# Editing a nanobody against a bacterial toxin-antitoxin repressor

The target is a bacterial cytotoxic translational repressor of a toxin-antitoxin stability system: MELKLKKQPQKYLASVDAPTRKKLYRALDSLSRLEGDIVPLKGYANRYRYKILHYRITFEWVKGEIVITVIEINTRTNIKY

The starting binder and first template is this nanobody, numbered sequentially: QVQLQESGGGLVQAGGSLRLSCTYSGQISSIRAIGWFRQAPGKERETVATIQLRIGFTQYADAVKGRFTISRDNAKDTVYLEMNSLKPEDTAVYYCASDDDYSDYGEYDNWGQGTQVTVSS

Modelled complex:
């Protein structure tokens, strides 16, 4: 399958250092095959989260389509009590 | 195995434009990325631009940002390097290369033969 990156993922990939970008390339390549730690997001029909290391990649995919739209790449945030 | 063939090089005056083509064939489904590289005589080879084919992400060397554009045409199995506002320092042999599934990530192990670009002042 083919990925389509929205603006936030493009900017994030451009902003990180080269070793980090390489790790994200591997993660996004695995995501393009729907391989890895993927969970559906509650309240969304076609939106999922891919979890790898401390990263969270939010994407949309409609079953039967060949395009996966990557919406957001974020890091885990600390939860304050 | 992937075969790469460059074309579109030539002589151009400073400020001019050229479009290079990299046509790939063979086991093309194994290609993760295509890159354009250049080497001037007596200098180290340097990265010009890369495109991650499955991811759809492009990168450019600082020296070419805003002047060069890398793109792909899936129907023709071709990656282009559109070079605008050319400068004499862009004179080099330009190579395309592929980063394939059978090598380490970021390792471009499969190379074309190169095409000469000469920018006259």
């Amino acid at each position: 399958m083919e990925l389509k990156l929205k603006k936030q993922p493009q900017k994030y990939l451009a902003s990180v250092d080269a070793p980090t970008r390489k790790k994200l390339y591997r993660a996004l390549d695995s995501l393009s095959r729907l391989e890895g730690d993927i969970v559906p997001l509650k309240g969304y029909a076609n939106r999922y989260r891919y979890k790898i290391l401390h990263y969270r990649i939010t994407f949309e995919w409609v079953k039967g389509e060949i395009v996966i739209t990557v919406i957001e790449i974020n890091t885990r945030t600390n939860i304050k009590y | 195995q992937v075969q790469l063939q460059e074309s579109g090089g030539g002589l151009v005056q400073a400020g001019g434009s050229l479009r290079l083509s990299c046509t790939y064939s063979g086991q093309i489904s194994s290609i993760r990325a295509i890159g354009w590289f250049r080497q001037a005589p007596g200098k180290e080879r340097e990265t010009v631009a890369t495109i991650q084919l499955r991811i759809g992400f492009t990168q450019y060397a600082d020296a070419v940002k805003g002047r060069f554009t890398i793109s792909r045409d899936n129907a023709k199995d071709t990656v282009y390097l559109e070079m605008n506002s050319l400068k004499p320092e862009d004179t080099a042999v330009y190579y395309c290369a592929s980063d394939d599934d059978y090598s380490d990530y970021g390792e471009y192990d499969n190379w074309g033969q190169g095409t000469q670009v000469t920018v006259s002042s």

All structures and binding effects described here are computed, not measured.

1. The first candidate carries the binder edits p.Arg32Ile/p.Ile55Thr/p.Asp104Arg. Ile55, in CDR2, rests against target Leu5, Tyr25 and Leu28, while the other two make no steady contact. The predicted interaction suffers greatly. No reliable pose emerges, perhaps because the smaller, polar threonine covers this hydrophobic patch poorly.

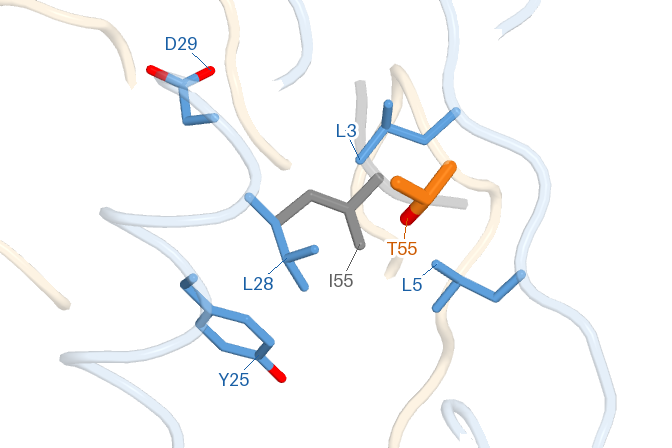
Binder p.Ile55Thr on the template's pose near target Leu5, Tyr25 and Leu28, with the old side chain gray, the new one orange and target residues blue. Dashes in these pictures mark polar contacts in a single prediction; the discussion ignores those that don't recur across predictions.

2. Candidate p.Arg32Ile/p.Ile55Thr/p.Asp101Gly repeats two edits and removes a CDR3 carboxylate lying near the like-charged target Asp29. The change sharply decreases predicted affinity. Again the binder finds no dependable placement, so any relief of repulsion appears insufficient.

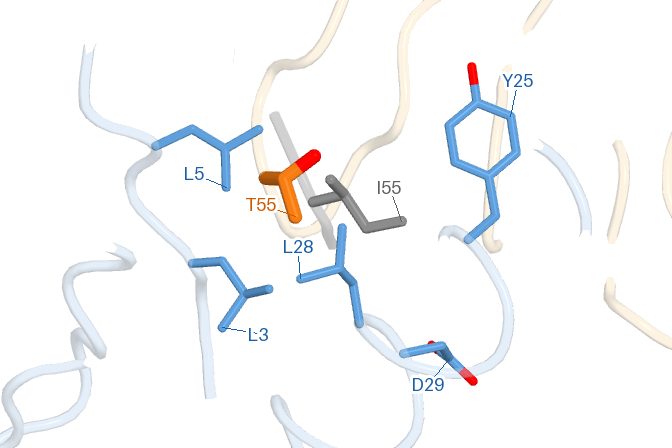
Binder p.Ile55Thr on the template's pose, beside target Leu5, Tyr25, Leu28 and Asp29.

3. In p.Gln52Phe/p.Ile55Leu/p.Tyr105Trp, Ile55 changes along with Gln52, which touches target Tyr25, and Tyr105, which lies against target Arg26 and hydrogen-bonds to Asp29. The computed verdict is strongly destabilizing for binding. The pose is uncertain, and the loss cannot be assigned to any one edit.

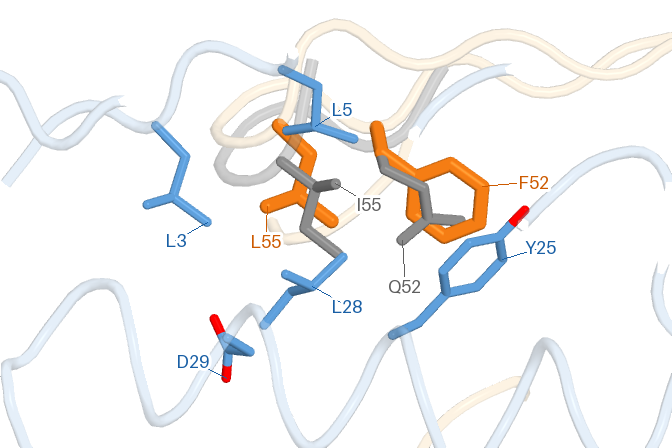
Binder p.Ile55Leu/p.Gln52Phe near target Leu5, Tyr25 and Leu28.

4. Candidate p.Arg54Leu/p.Ile55Leu/p.Tyr105Gln revisits two of those positions and replaces Arg54, which forms a backbone hydrogen bond with target Leu3 and a salt bridge with Asp29, close to the like-charged Arg33. Predicted affinity falls steeply. No credible pose remains, possibly because both polar links to target Asp29 are disturbed.

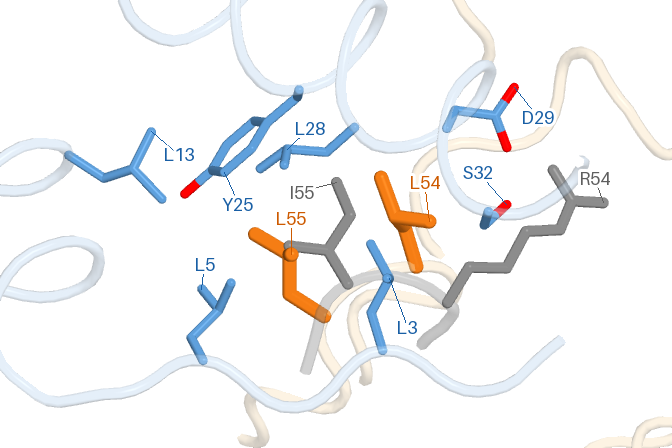
Binder p.Arg54Leu/p.Ile55Leu near target Leu3, Tyr25, Leu28 and Asp29.

5. With p.Gln52Arg/p.Arg54Gly/p.Asp100Arg, the edits reach the residues contacting target Tyr25 and Asp29, plus Asp100, which has no steady partner. Modelled engagement wanes markedly. The binder has no settled position; removing a salt bridge while adding positive charge opposite a basic helix may be responsible.

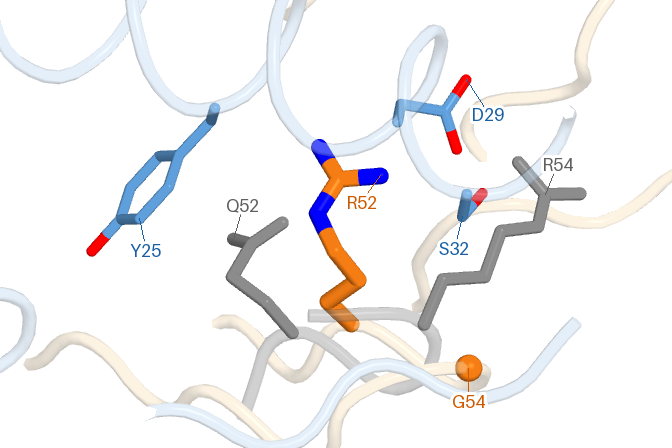
Binder p.Arg54Gly/p.Gln52Arg near target Tyr25, Asp29 and Ser32.

6. Candidate p.Gln52Phe/p.Gln59Met/p.Tyr108Thr alters Gln52, beside target Tyr25, and Gln59, which touches target Arg21 and hydrogen-bonds to Tyr25; Tyr108 has no steady contact. The predicted interaction benefits greatly, and this becomes the template. Phe52 meets target Tyr25 and Arg26, Met59 spans Ala18, Arg21, Lys22 and Tyr25, and Thr108 stays free. The pose shifts: binder Arg32 reaches target Asp29, Arg54 loses its bond to target Leu3, and Phe57 leaves target Gln10 and Leu13. The new hydrophobic side chains probably suit the tyrosine ring and the aliphatic stems of arginine and lysine.

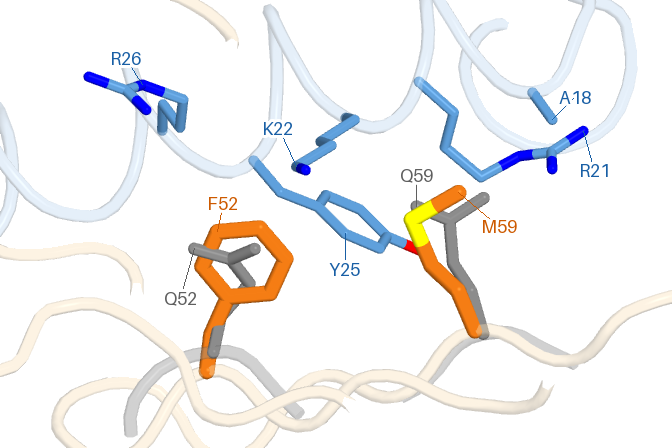
Binder p.Gln59Met/p.Gln52Phe, with the old binder laid onto the new pose, beside target Ala18, Arg21, Lys22, Tyr25 and Arg26.

7. The single edit p.Asp104Arg reverses the charge of a CDR3 residue that only grazes target Arg26. It increases predicted affinity and is carried forward. Arg104 makes the same marginal contact, so the contacts do not explain the gain.

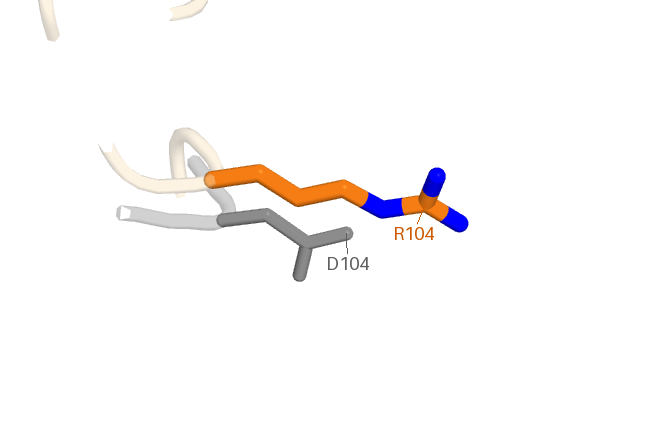
Binder p.Asp104Arg, with no target residue close enough to draw.

8. Candidate p.Phe52Asn replaces the ring lying against target Tyr25 and Arg26. In the prediction it is strongly destabilizing for binding. No reliable pose survives, suggesting that a small amide cannot supply the broad nonpolar surface this site favors.

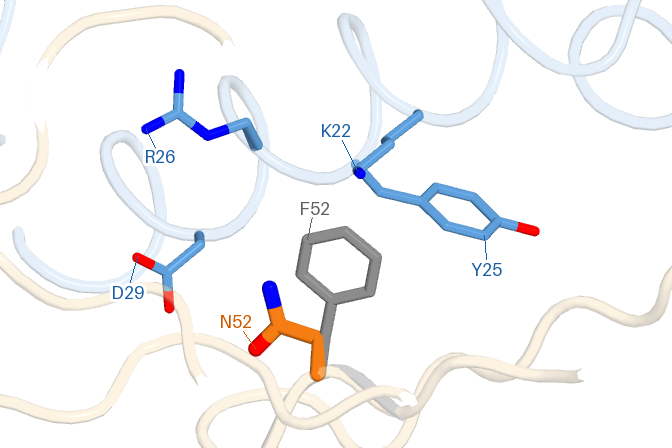
Binder p.Phe52Asn on the template's pose, near target Lys22, Tyr25, Arg26 and Asp29.

9. Candidate p.Arg32Lys/p.Phe52Leu/p.Asp101Lys changes that ring and two charged residues. Arg32, in CDR1, touches target Arg26 and forms a salt bridge with Asp29, while Asp101 now pairs with target Arg33. Expected affinity falls far below the template's. The placement is uncertain, and both the missing ring and the charge reversal are plausible causes.

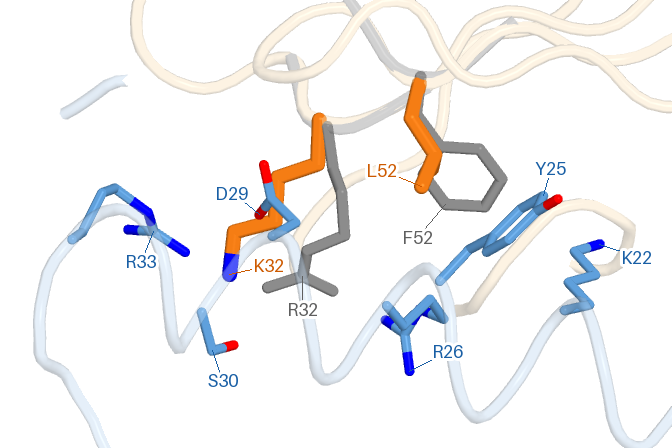
Binder p.Arg32Lys/p.Phe52Leu on the template's pose, near target Tyr25, Arg26, Asp29 and Arg33.

10. The edit p.Asp100Val replaces a CDR3 aspartate that just brushes target Arg26. Predicted engagement weakens greatly. No dependable pose is found, and so slight a contact hardly accounts for this; the aspartate may support the loop's shape or its attraction to the basic helix.

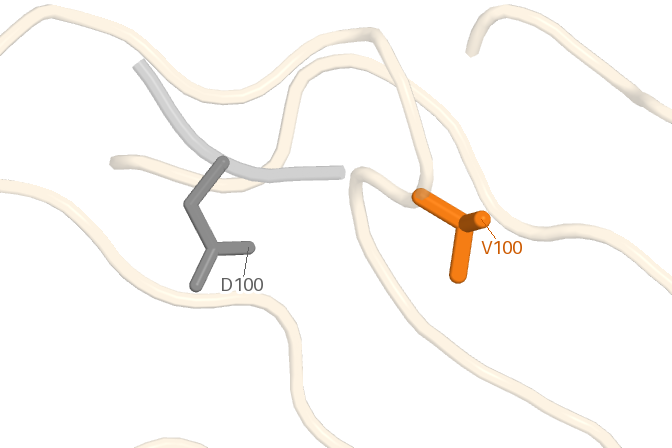
Binder p.Asp100Val on the template's pose, with no target residue close enough to draw.

11. Candidate p.Met59Gln restores the original residue where methionine covers target Ala18, Arg21, Lys22 and Tyr25. The modelled interaction suffers badly. Glutamine only skims those four residues. This isolated reversal shows that Met59 matters, probably because its flexible, nonpolar chain fits closely along the helix.

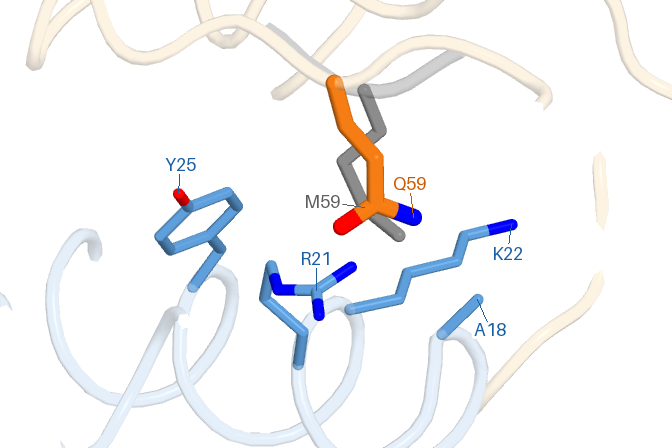
Binder p.Met59Gln beside target Ala18, Arg21, Lys22 and Tyr25.

12. In p.Arg54Lys/p.Ile55Phe/p.Asp101Asn, the outgoing Arg54 and Asp101 form salt bridges with target Asp29 and Arg33 respectively, and Ile55 nestles against target Leu3, Leu28 and Asp29. The change greatly decreases predicted affinity. The pose is unresolved; crowding by phenylalanine or weaker charge pairing could each contribute.

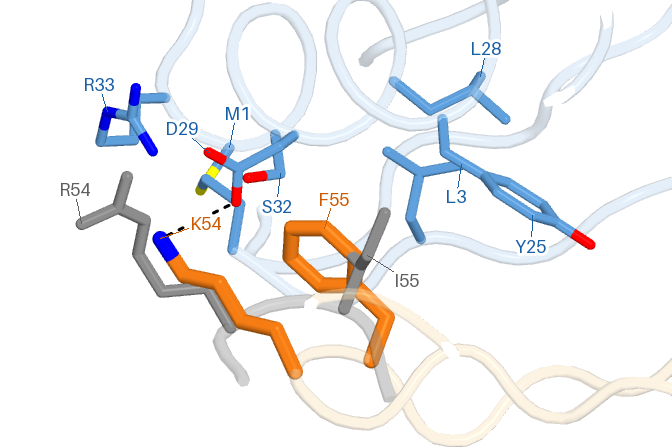
Binder p.Ile55Phe/p.Arg54Lys near target Leu3, Leu28, Asp29 and Arg33.

13. Candidate p.Asp101Ser/p.Ser103Ala/p.Tyr105Phe edits three CDR3 residues that respectively pair with target Arg33, share a backbone hydrogen bond with Arg26 and touch Lys23. The computed verdict is strongly destabilizing. None of the replacements holds a steady contact, and binder Arg54 loses its salt bridge to target Asp29. A new backbone hydrogen bond from binder Ser29 to target Arg33 apparently cannot compensate.

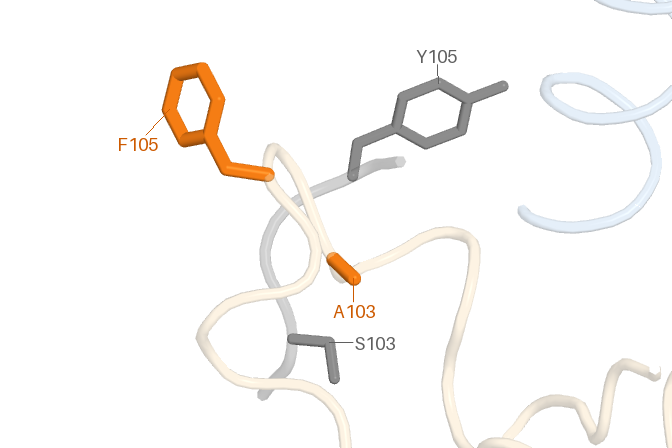
Binder p.Tyr105Phe/p.Ser103Ala, with the old binder laid onto the new pose and no target residue close enough to draw.

14. The edit p.Asp100Ala returns to the aspartate at the fringe of target Arg26. Predicted affinity falls, though less than with valine. Ala100 has no steady contact, and the salt bridges rearrange: binder Arg54 and Asp99 lose target Asp29 and Arg26, while binder Arg32 and Asp101 gain target Glu35 and Lys22. Both substitutions suggest that Asp100 helps position its neighbors.

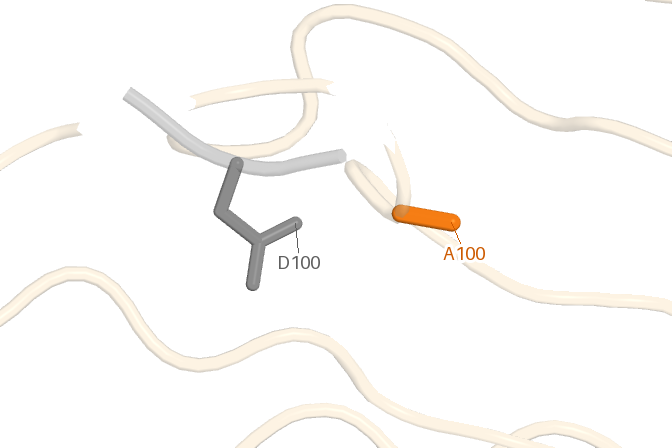
Binder p.Asp100Ala, with the old binder laid onto the new pose and no target residue close enough to draw.

15. Candidate p.Phe57Tyr/p.Asp101Val/p.Gly106His alters Phe57, which lies on target Leu5, Tyr25 and Leu28, Asp101, paired with target Arg33, and Gly106, barely reaching target Arg26. Modelled engagement persists essentially unchanged, and the template stays. Tyr57 keeps target Leu5 and Tyr25, Val101 leans on Arg33, and His106 meets Arg26. These contacts, with new hydrogen bonds to target Ser32 and Arg33, may offset the lost salt bridges of binder Asp101 and Arg54.

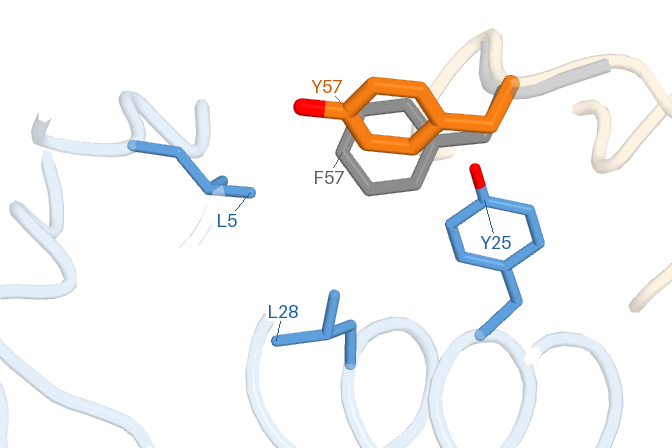
Binder p.Phe57Tyr near target Leu5, Tyr25 and Leu28.

16. Candidate p.Arg32Ile/p.Phe57Leu/p.Thr108Tyr replaces Arg32, paired with target Asp29 but close to the like-charged Arg26 and Arg33, along with Phe57 on the hydrophobic patch and the uncontacted Thr108. The predicted interaction benefits, and the edits are kept. Ile32 still touches target Arg26 and Asp29, Leu57 retains Leu5 and Tyr25, and Tyr108 grazes Lys22. Binder Ile55 gains target Tyr25, and Asp100 gains a backbone hydrogen bond with target Arg26. Relief of repulsion may help, although no edit is isolated.

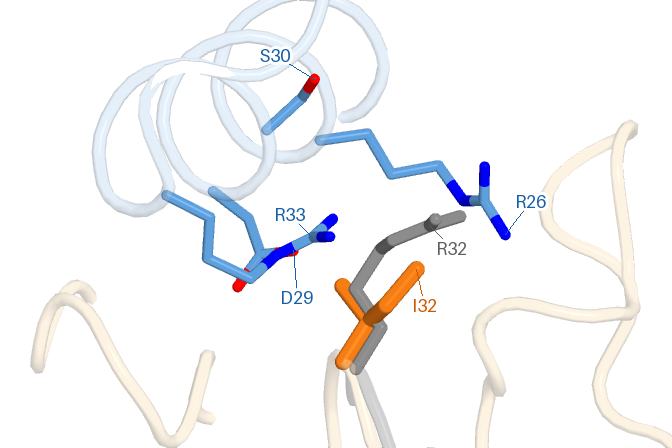
Binder p.Arg32Ile near target Arg26, Asp29, Ser30 and Arg33.

The best design, predicted with a confident interface to bind far better than the start, carries p.Arg32Ile/p.Gln52Phe/p.Phe57Leu/p.Gln59Met/p.Asp104Arg: QVQLQESGGGLVQAGGSLRLSCTYSGQISSIIAIGWFRQAPGKERETVATIFLRIGLTMYADAVKGRFTISRDNAKDTVYLEMNSLKPEDTAVYYCASDDDYSRYGEYDNWGQGTQVTVSS

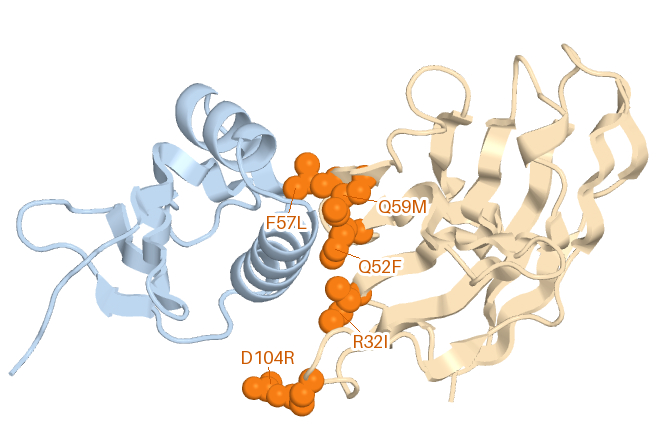
The final complex, with the target pale blue, the binder pale orange and side chains differing from the start as orange spheres.

The predictions favor hydrophobic coverage around target Tyr25. The clearest preferences are binder Phe52, against target Tyr25 and Arg26, and Met59, along the helix from Ala18 to Tyr25; an amide at either position costs heavily. Binder Ile55 and Leu57 extend this coverage toward target Leu3, Leu5 and Leu28. Every candidate replacing Ile55 fares poorly, though always with other edits, whereas position 57 accepts aromatic or aliphatic residues.

Around this core, the predictions favor binder Arg54 paired with target Asp29, Asp99 paired with target Arg26, and backbone hydrogen bonds linking CDR3 positions 100, 103 and 106 to target Arg26 and Lys22. Isoleucine suits binder position 32 in its final context, and arginine is preferred at 104 for reasons the contacts leave open. They argue against polar replacements in the core and against trading binder Asp100 for a small nonpolar residue, however little it seems to touch.